# Reading mutations in a minibinder against a Haladaptatus VOC family protein

The target is a VOC family protein from an unclassified Haladaptatus, possibly one domain of it: MIERLAFVTVYVEDQDDALDFYTNTLGFVPREDTEVAPGVRWVTVTPWAQTEVAIALEKPHDEFHGPETAARMRAQIGNATPWAYVVHDCRGTIEQLAEGNVTIRQQPAERLFGLEAVIEDLYGNPLVLVEPDEDEAE

The starting binder is a 64-residue minibinder: MTLEERKQAFLRGARRYVREGGEDKVLEVQVKAVKTTESPDALEWVLSKATENLDRLVREMRAR

Backbone model:
Amino acid sequence: MIERLAFVTVYVEDQDDALDFYTNTLGFVPREDTEVAPGVRWVTVTPWAQTEVAIALEKPHDEFHGPETAARMRAQIGNATPWAYVVHDCRGTIEQLAEGNVTIRQQPAERLFGLEAVIEDLYGNPLVLVEPDEDEAE
Amino acid sequence: MTLEERKQAFLRGARRYVREGGEDKVLEVQVKAVKTTESPDALEWVLSKATENLDRLVREMRAR
């Protein structure tokens, strides 16, 4: 049976640009950067407070993934399924990100669980930011 | 199956594919990557891609 989530994938065009954006702009922490085949890198980041699940910044490679698979992966850049990330101060976080020219898809809005906002990464992939109400933060 | 068991199952399947006359340059790259990748998370990622490709290649061979 399913035991745990090992990692999730975000498809990217350039792993150095993506690594820079996720770490220096979004505040993720670099985790792995390992060459698994000539020119093919396994690059991961984590949220600063959560190391159990990695986010893989995956670049499609014809010679590793195969041309058809790589083409399908490239077509999905900018169209990832959004995952929700917890932030301490959603309004403050959005203000800082907007000042850094991050695209804000949805400004902080009240939900049953607390505040929710949606931003985009450098390719237009959405990230959902959630500040839980104190009663829901457990 | 453990990660090591999945690795060995993939390598056995890849050897069988070649023995039965299969050839594929992407699979060759993936086999080398599976054998040399030490990080568990990277190996899981490599095996996921490689296993999917091998399954497709085997189905295509048998459909001939």

The site on the target combines strand residues, including F7, Y11, E32, V36, W42 and E58, with a helical stretch holding F64, H65 and M73. The binder meets it with helix 2, helix 3 and the loop between them. Every structure and outcome here comes from computation, with no assay behind it.

Mutations always refer to the binder. Each mutant is built on, and compared with, the working design, meaning the best design so far.

## D41S, A42V, E44V and K49I

Problem. Is this mutant predicted to bind more strongly than the working design?

Solution. No, far more weakly, and it has no reliable pose. These helix 3 mutations remove the salt bridges from D41 to target R31 and from K49 to target E58. They also enlarge A42, which lies against target W42, and replace E44, which grazes target A6 and F7. Their effects cannot be separated.

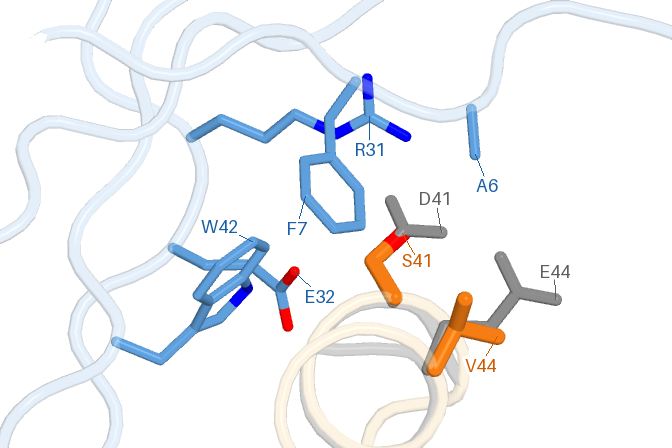
D41S and E44V overlaid on the earlier pose near target F7, R31, E32 and W42, with old side chains gray, new ones orange and target residues blue. The close-ups each come from a single predicted structure, whose polar contacts are dashed; the text counts only contacts that most of the models share.

## V26A, A33M, S39G and A42S

Problem. Is this mutant a weaker or stronger predicted partner for the target?

Solution. Much weaker, it appears, with its placement uncertain. In the working design, V26 rests on target G66, A33 skims target V36 and F64, loop residue S39 hydrogen-bonds to target E32, and A42 meets target W42. Glycine cannot supply the serine's hydroxyl, but any of the four mutations could contribute.

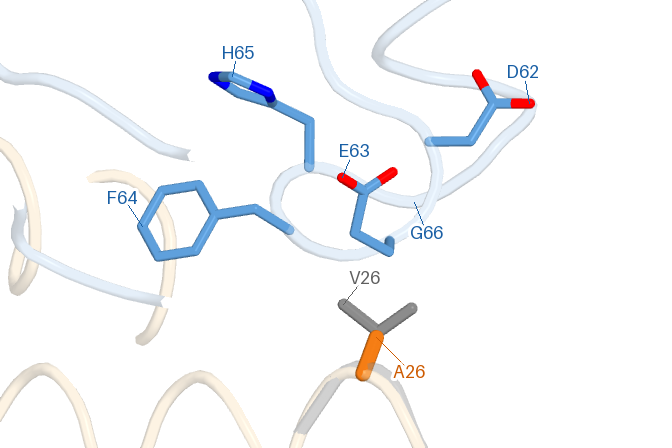
V26A overlaid on the earlier pose near target F64, H65 and G66.

## A42V

Problem. Claim: the A42V mutant and the working design are expected to bind about equally. True or false?

Solution. False; predicted binding is far worse, and no dependable pose emerges. The alanine's methyl group sits against target W42. Valine adds two carbons and branches next to the backbone, which probably crowds the indole ring.

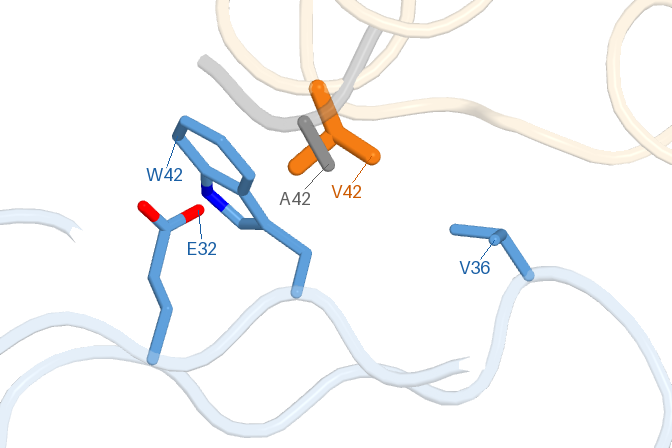
A42V with target E32, V36 and W42.

## A42L

Problem. Does the A42L mutant retain less predicted affinity than the working design?

Solution. Yes, far less, again without a trustworthy pose. Leucine suits helices better than valine and branches farther out, yet it also fails opposite target W42. Lack of room would explain both results.

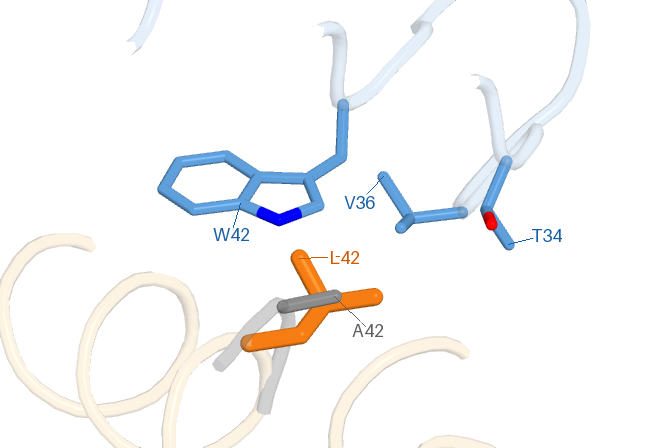
A42L with target T34, V36 and W42.

## A33I

Problem. Is the A33I mutant predicted to be a stronger binder than the working design?

Solution. No, far weaker, and its docking is unresolved. A33, in helix 2, only brushes target V36 and F64. Such light contact need not mean a cavity: the branched isoleucine may push the surfaces apart or disturb the binder's own packing.

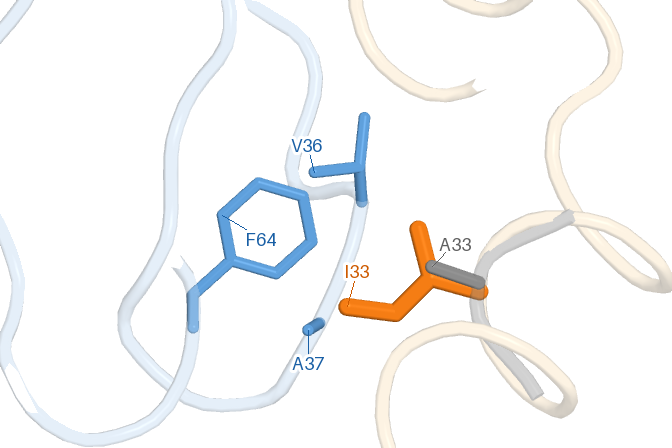
A33I overlaid on the earlier pose near target V36, A37 and F64.

## Q30N, S39M, D41E and V46I

Problem. Do these mutations make a weaker or stronger partner in the prediction?

Solution. Much weaker, it appears, with no settled pose. Q30 lies on target F64 and hydrogen-bonds to its backbone, which the shorter asparagine may not reach. Methionine lacks the hydroxyl that S39 offers target E32. D41E lengthens an acid already near that glutamate, and V46I adds bulk against target V36 and F64. No single cause can be picked out.

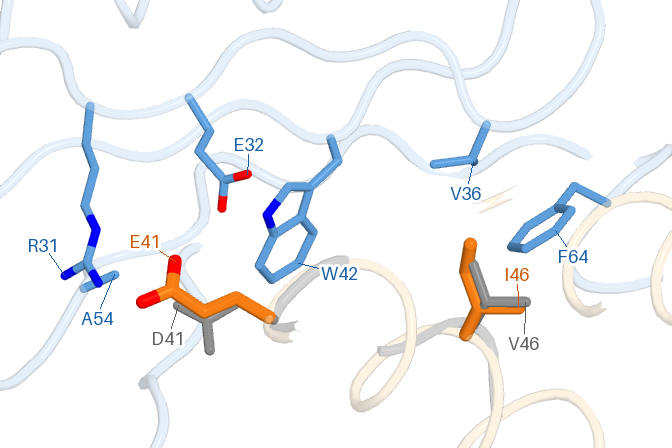
D41E and V46I overlaid on the earlier pose near target R31, E32, V36, W42 and F64.

## K49R

Problem. Claim: the K49R mutant and the working design have about equal predicted affinity. True or false?

Solution. False; the mutant is predicted to bind better. Like the lysine, this helix 3 arginine forms a salt bridge with target E58 and lies against target F64 and H65. It also reaches target M73, while binder W45 gains contact with target V36. The longer side chain with its flat guanidinium group probably covers more surface while keeping the charge pair. K49R enters the working design.

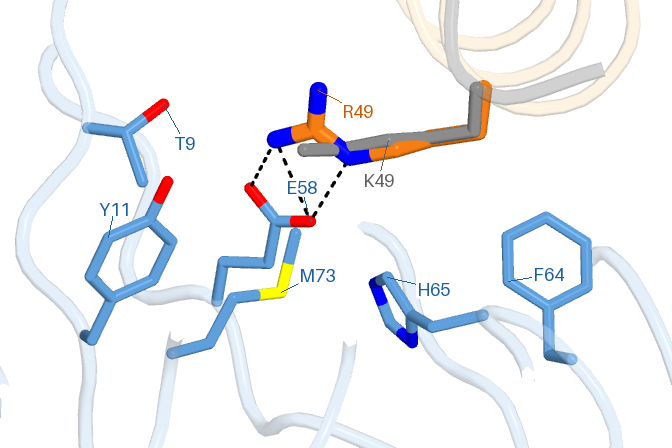
K49R with target Y11, E58, F64, H65 and M73.

## A33G, D41L, A42L and R49L

Problem. Does this mutant keep less computed affinity than the working design?

Solution. Yes, far less, and it cannot be placed reliably. The leucines at 41 and 49 cannot form the salt bridges to target R31 and E58, and glycine at 33 may loosen helix 2. A42L has already fared badly alone, so this result says little about the other three.

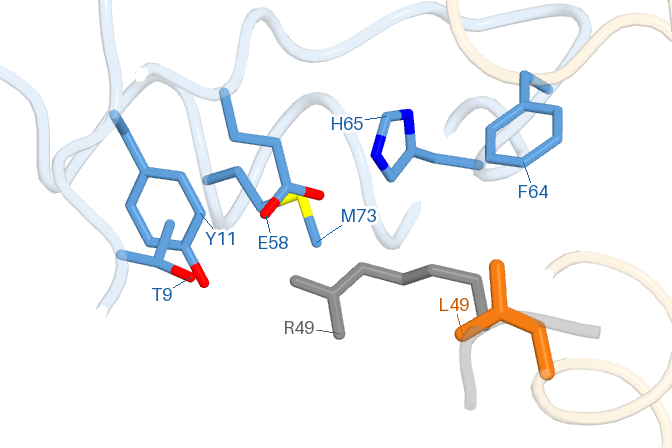
R49L overlaid on the earlier pose near target E58, F64, H65 and M73.

## V29A

Problem. Is the V29A mutant expected to bind more strongly than the working design?

Solution. No, far more weakly. V29, in helix 2, makes only glancing contact with target A37, E63 and F64, and alanine keeps the last two. The larger changes lie elsewhere: binder W45 and R49 both lose their packing on target F64, and R49 leaves target M73. New contacts from A33 to target F64 and from R49 to target Y11 evidently do not compensate. The valine may help hold the interface in position around F64.

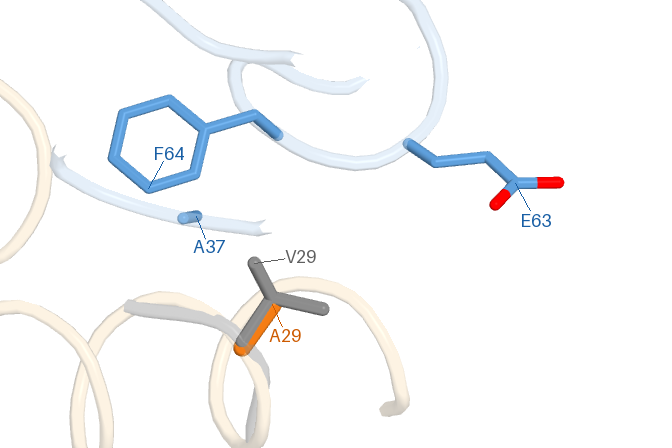
V29A with target A37, E63 and F64.

## Q30P, A33W, E44V and R49Y

Problem. Is this mutant modelled as a weaker or stronger partner?

Solution. Far weaker, it appears, with no credible pose. Proline removes the Q30 hydrogen bond to the backbone of target F64 and may kink helix 2. Tryptophan brings bulk where isoleucine already fails, and tyrosine cannot form the salt bridge with target E58. E44 has no persistent target contact to lose. The blame cannot be apportioned.

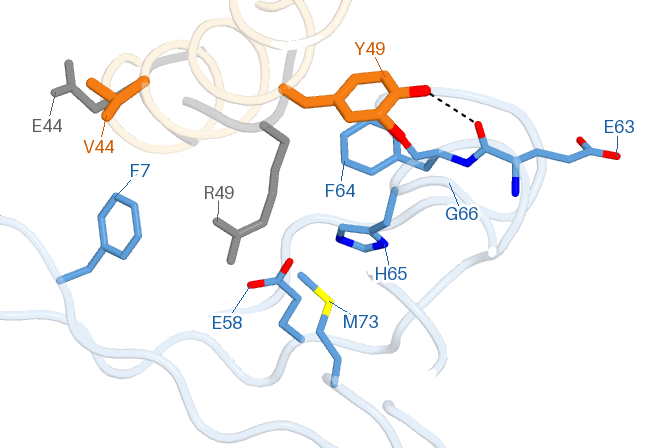
R49Y and E44V with target F7, E58, F64, H65 and M73.

## D41F

Problem. Claim: the D41F mutant binds about as well as the working design in the prediction. True or false?

Solution. False; its predicted binding is far worse. D41 pairs with target R31 and touches target W42, though it lies close to the like charge of target E32. Phenylalanine packs against R31 and W42 but gives up the salt bridge. A large nonpolar ring seems a poor match for this charged patch, even with the repulsion gone.

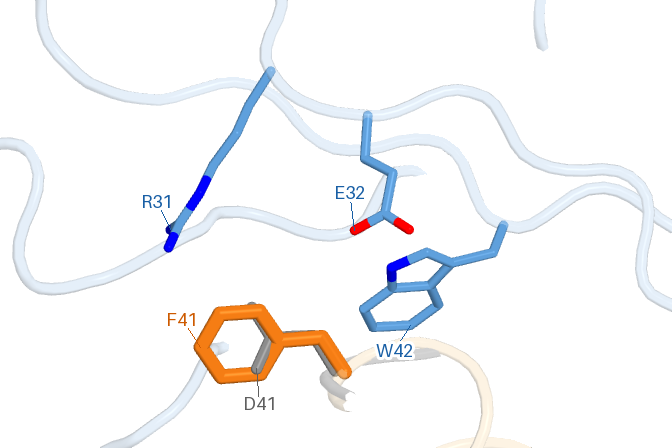
D41F with target R31, E32 and W42.

## V26T, D41S, W45Y and M61Q

Problem. Does this mutant retain less predicted affinity than the working design?

Solution. No, it holds more. S41 trades the salt bridge with target R31 for hydrogen bonds to target E32 and W42, and removes the like-charge clash. In helix 3, Y45 keeps the tryptophan's packing on target F7, W42, E58 and F64 and its hydrogen bond to E58. It loses target V36 and V40 but adds a hydrogen bond to target H65.

T26 keeps target G66 and lets go of F64, while position 61 has no lasting target contact before or after. Binder V29 now packs on target F64, and R49 hydrogen-bonds to target Y11. Better polar pairing is a plausible explanation, but no mutation is tested alone. All four enter the working design.

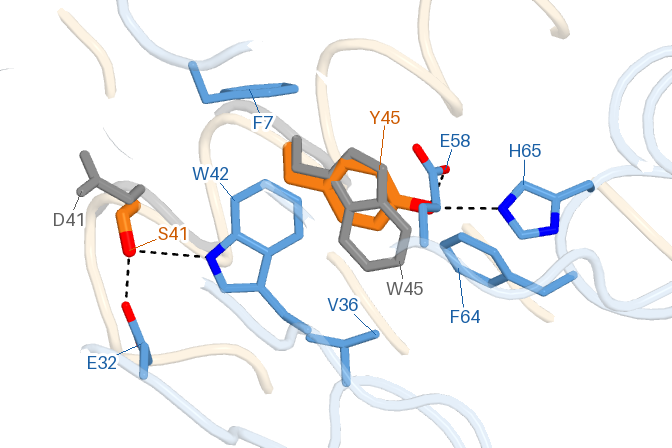
W45Y and D41S with target F7, E32, W42, E58, F64 and H65.

## T26Y, A33L, S41F and V46L

Problem. Is this mutant a stronger predicted binder than the working design?

Solution. No, far weaker, and its pose is undetermined. All four side chains grow: 26 beside target G66, 33 and 46 beside target V36 and F64, and 41 where serine hydrogen-bonds to target E32 and W42. Crowding and lost hydrogen bonds are both plausible causes.

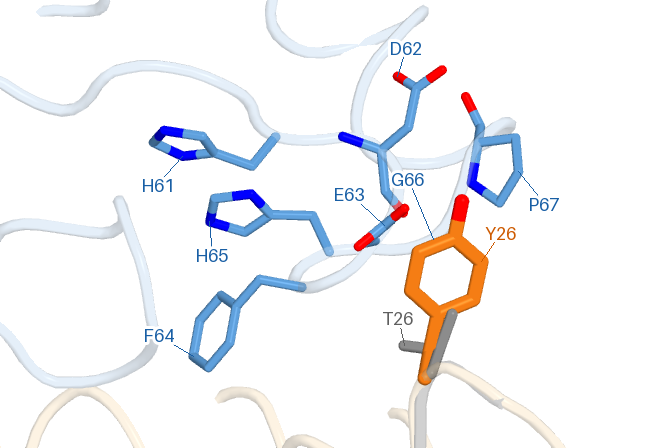
T26Y overlaid on the earlier pose near target F64, H65, G66 and P67.

## Y45K

Problem. Is the Y45K mutant expected to be a weaker or stronger partner?

Solution. Much weaker, it appears, with no convincing pose. Y45 sits among target F7, W42 and F64 and hydrogen-bonds to target E58 and H65. Lysine could in principle pair with E58, but its thin, flexible chain probably cannot fill the space that tyrosine or tryptophan occupies.

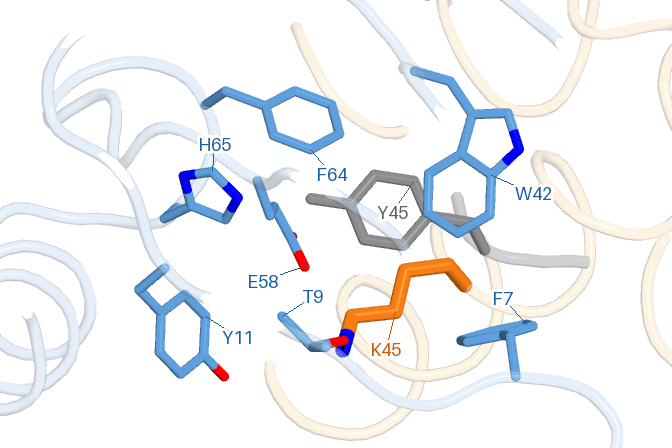
Y45K with target F7, W42, E58, F64 and H65.

## S41K

Problem. Claim: the S41K mutant and the working design are predicted to bind about equally. True or false?

Solution. False; the mutant is predicted to bind worse. Lysine loses the serine's hydrogen bonds to target E32 and W42 and merely rests against E32, without a salt bridge. Binder Y45 also loses contact with target F7. An opposite charge seems of little use when the side chain is too long to pair well.

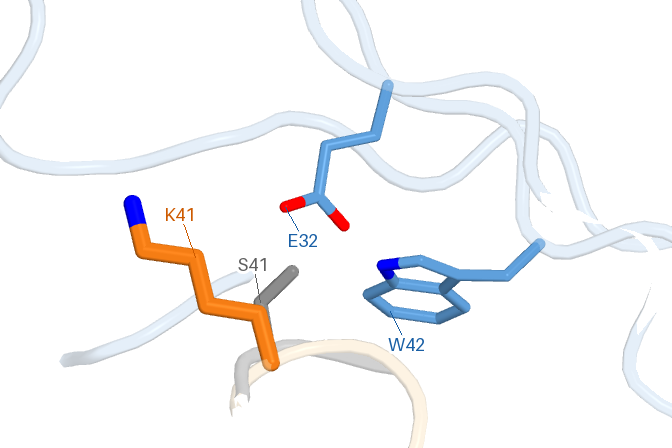
S41K with target E32 and W42.

## E52P

Problem. Does the E52P mutant keep less modelled affinity than the working design?

Solution. No, it holds more. Neither glutamate nor proline at this helix 3 position touches the target consistently, so the contacts do not explain the gain. Proline might reshape the helix, or losing a negative charge might suit this acidic target, but both ideas are conjecture. E52P enters the working design.

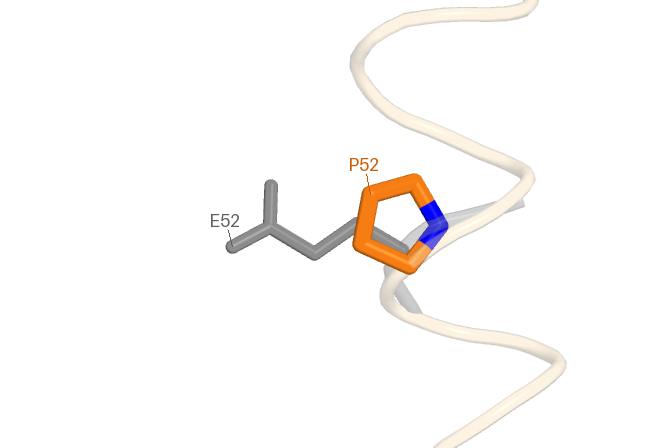
E52P, with no target residue close enough to be drawn.

## S41V

Problem. Is the S41V mutant predicted to bind more strongly than the working design?

Solution. No, more weakly. Valine packs against target F7 and W42 but cannot make the serine's hydrogen bonds to target E32 and W42. Together with the phenylalanine and lysine results, this suggests that position 41 needs a short polar side chain.

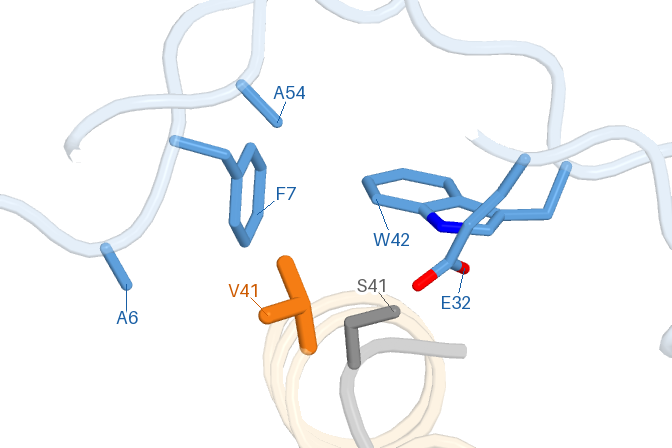
S41V with target F7, E32 and W42.

## Q30Y, T37E, Y45L and R49K

Problem. Is this mutant a weaker or stronger partner, as computed?

Solution. Far weaker, it appears, and no reliable pose is found. Q30Y replaces the amide that hydrogen-bonds to the backbone of target F64, and T37E puts a charge in the loop near target V36. Y45L removes the ring and the hydroxyl that reaches target E58 and H65, while R49K reverses an earlier gain. Their separate costs are unknown.

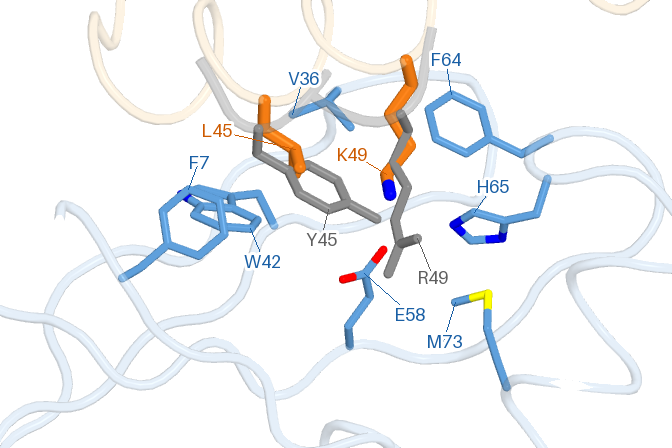
Y45L and R49K with target F7, W42, E58, F64, H65 and M73.

## The final design

The best design overall carries V26T, D41S, W45Y, K49R, E52P and M61Q: MTLEERKQAFLRGARRYVREGGEDKTLEVQVKAVKTTESPSALEYVLSRATPNLDRLVREQRAR

It is predicted to bind far better than the starting design, and its interface is modelled with confidence. That interface also includes a salt bridge from binder E44 to target R4.

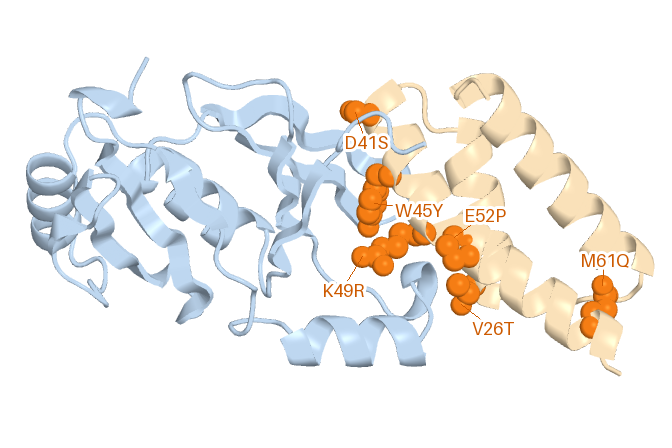
The final complex, with the target pale blue, the binder pale orange and the side chains that differ from the start as orange spheres.

## What this target wants from a binder

The predictions favor an interface centered on helix 3. Binder position 45 suits an aromatic ring that fits among target F7, W42 and F64 and can hydrogen-bond to target E58. Position 49 suits arginine, which pairs with target E58 and reaches Y11, F64, H65 and M73. Position 41 does best with a short polar residue, with serine preferred to lysine or valine beside target E32 and W42.

Around this core, the predictions favor alanine at 33 and 42 and valine at 29. The best design also keeps Q30 and V46 against target F64, S39 bonded to target E32 and T26 against target G66, though none of these is tested alone. Proline at 52 helps for reasons the contacts do not reveal.

The predictions argue against adding bulk at 33 or 42, trimming the valine at 29, putting a nonpolar or long basic side chain at 41, and exchanging the ring at 45 for lysine.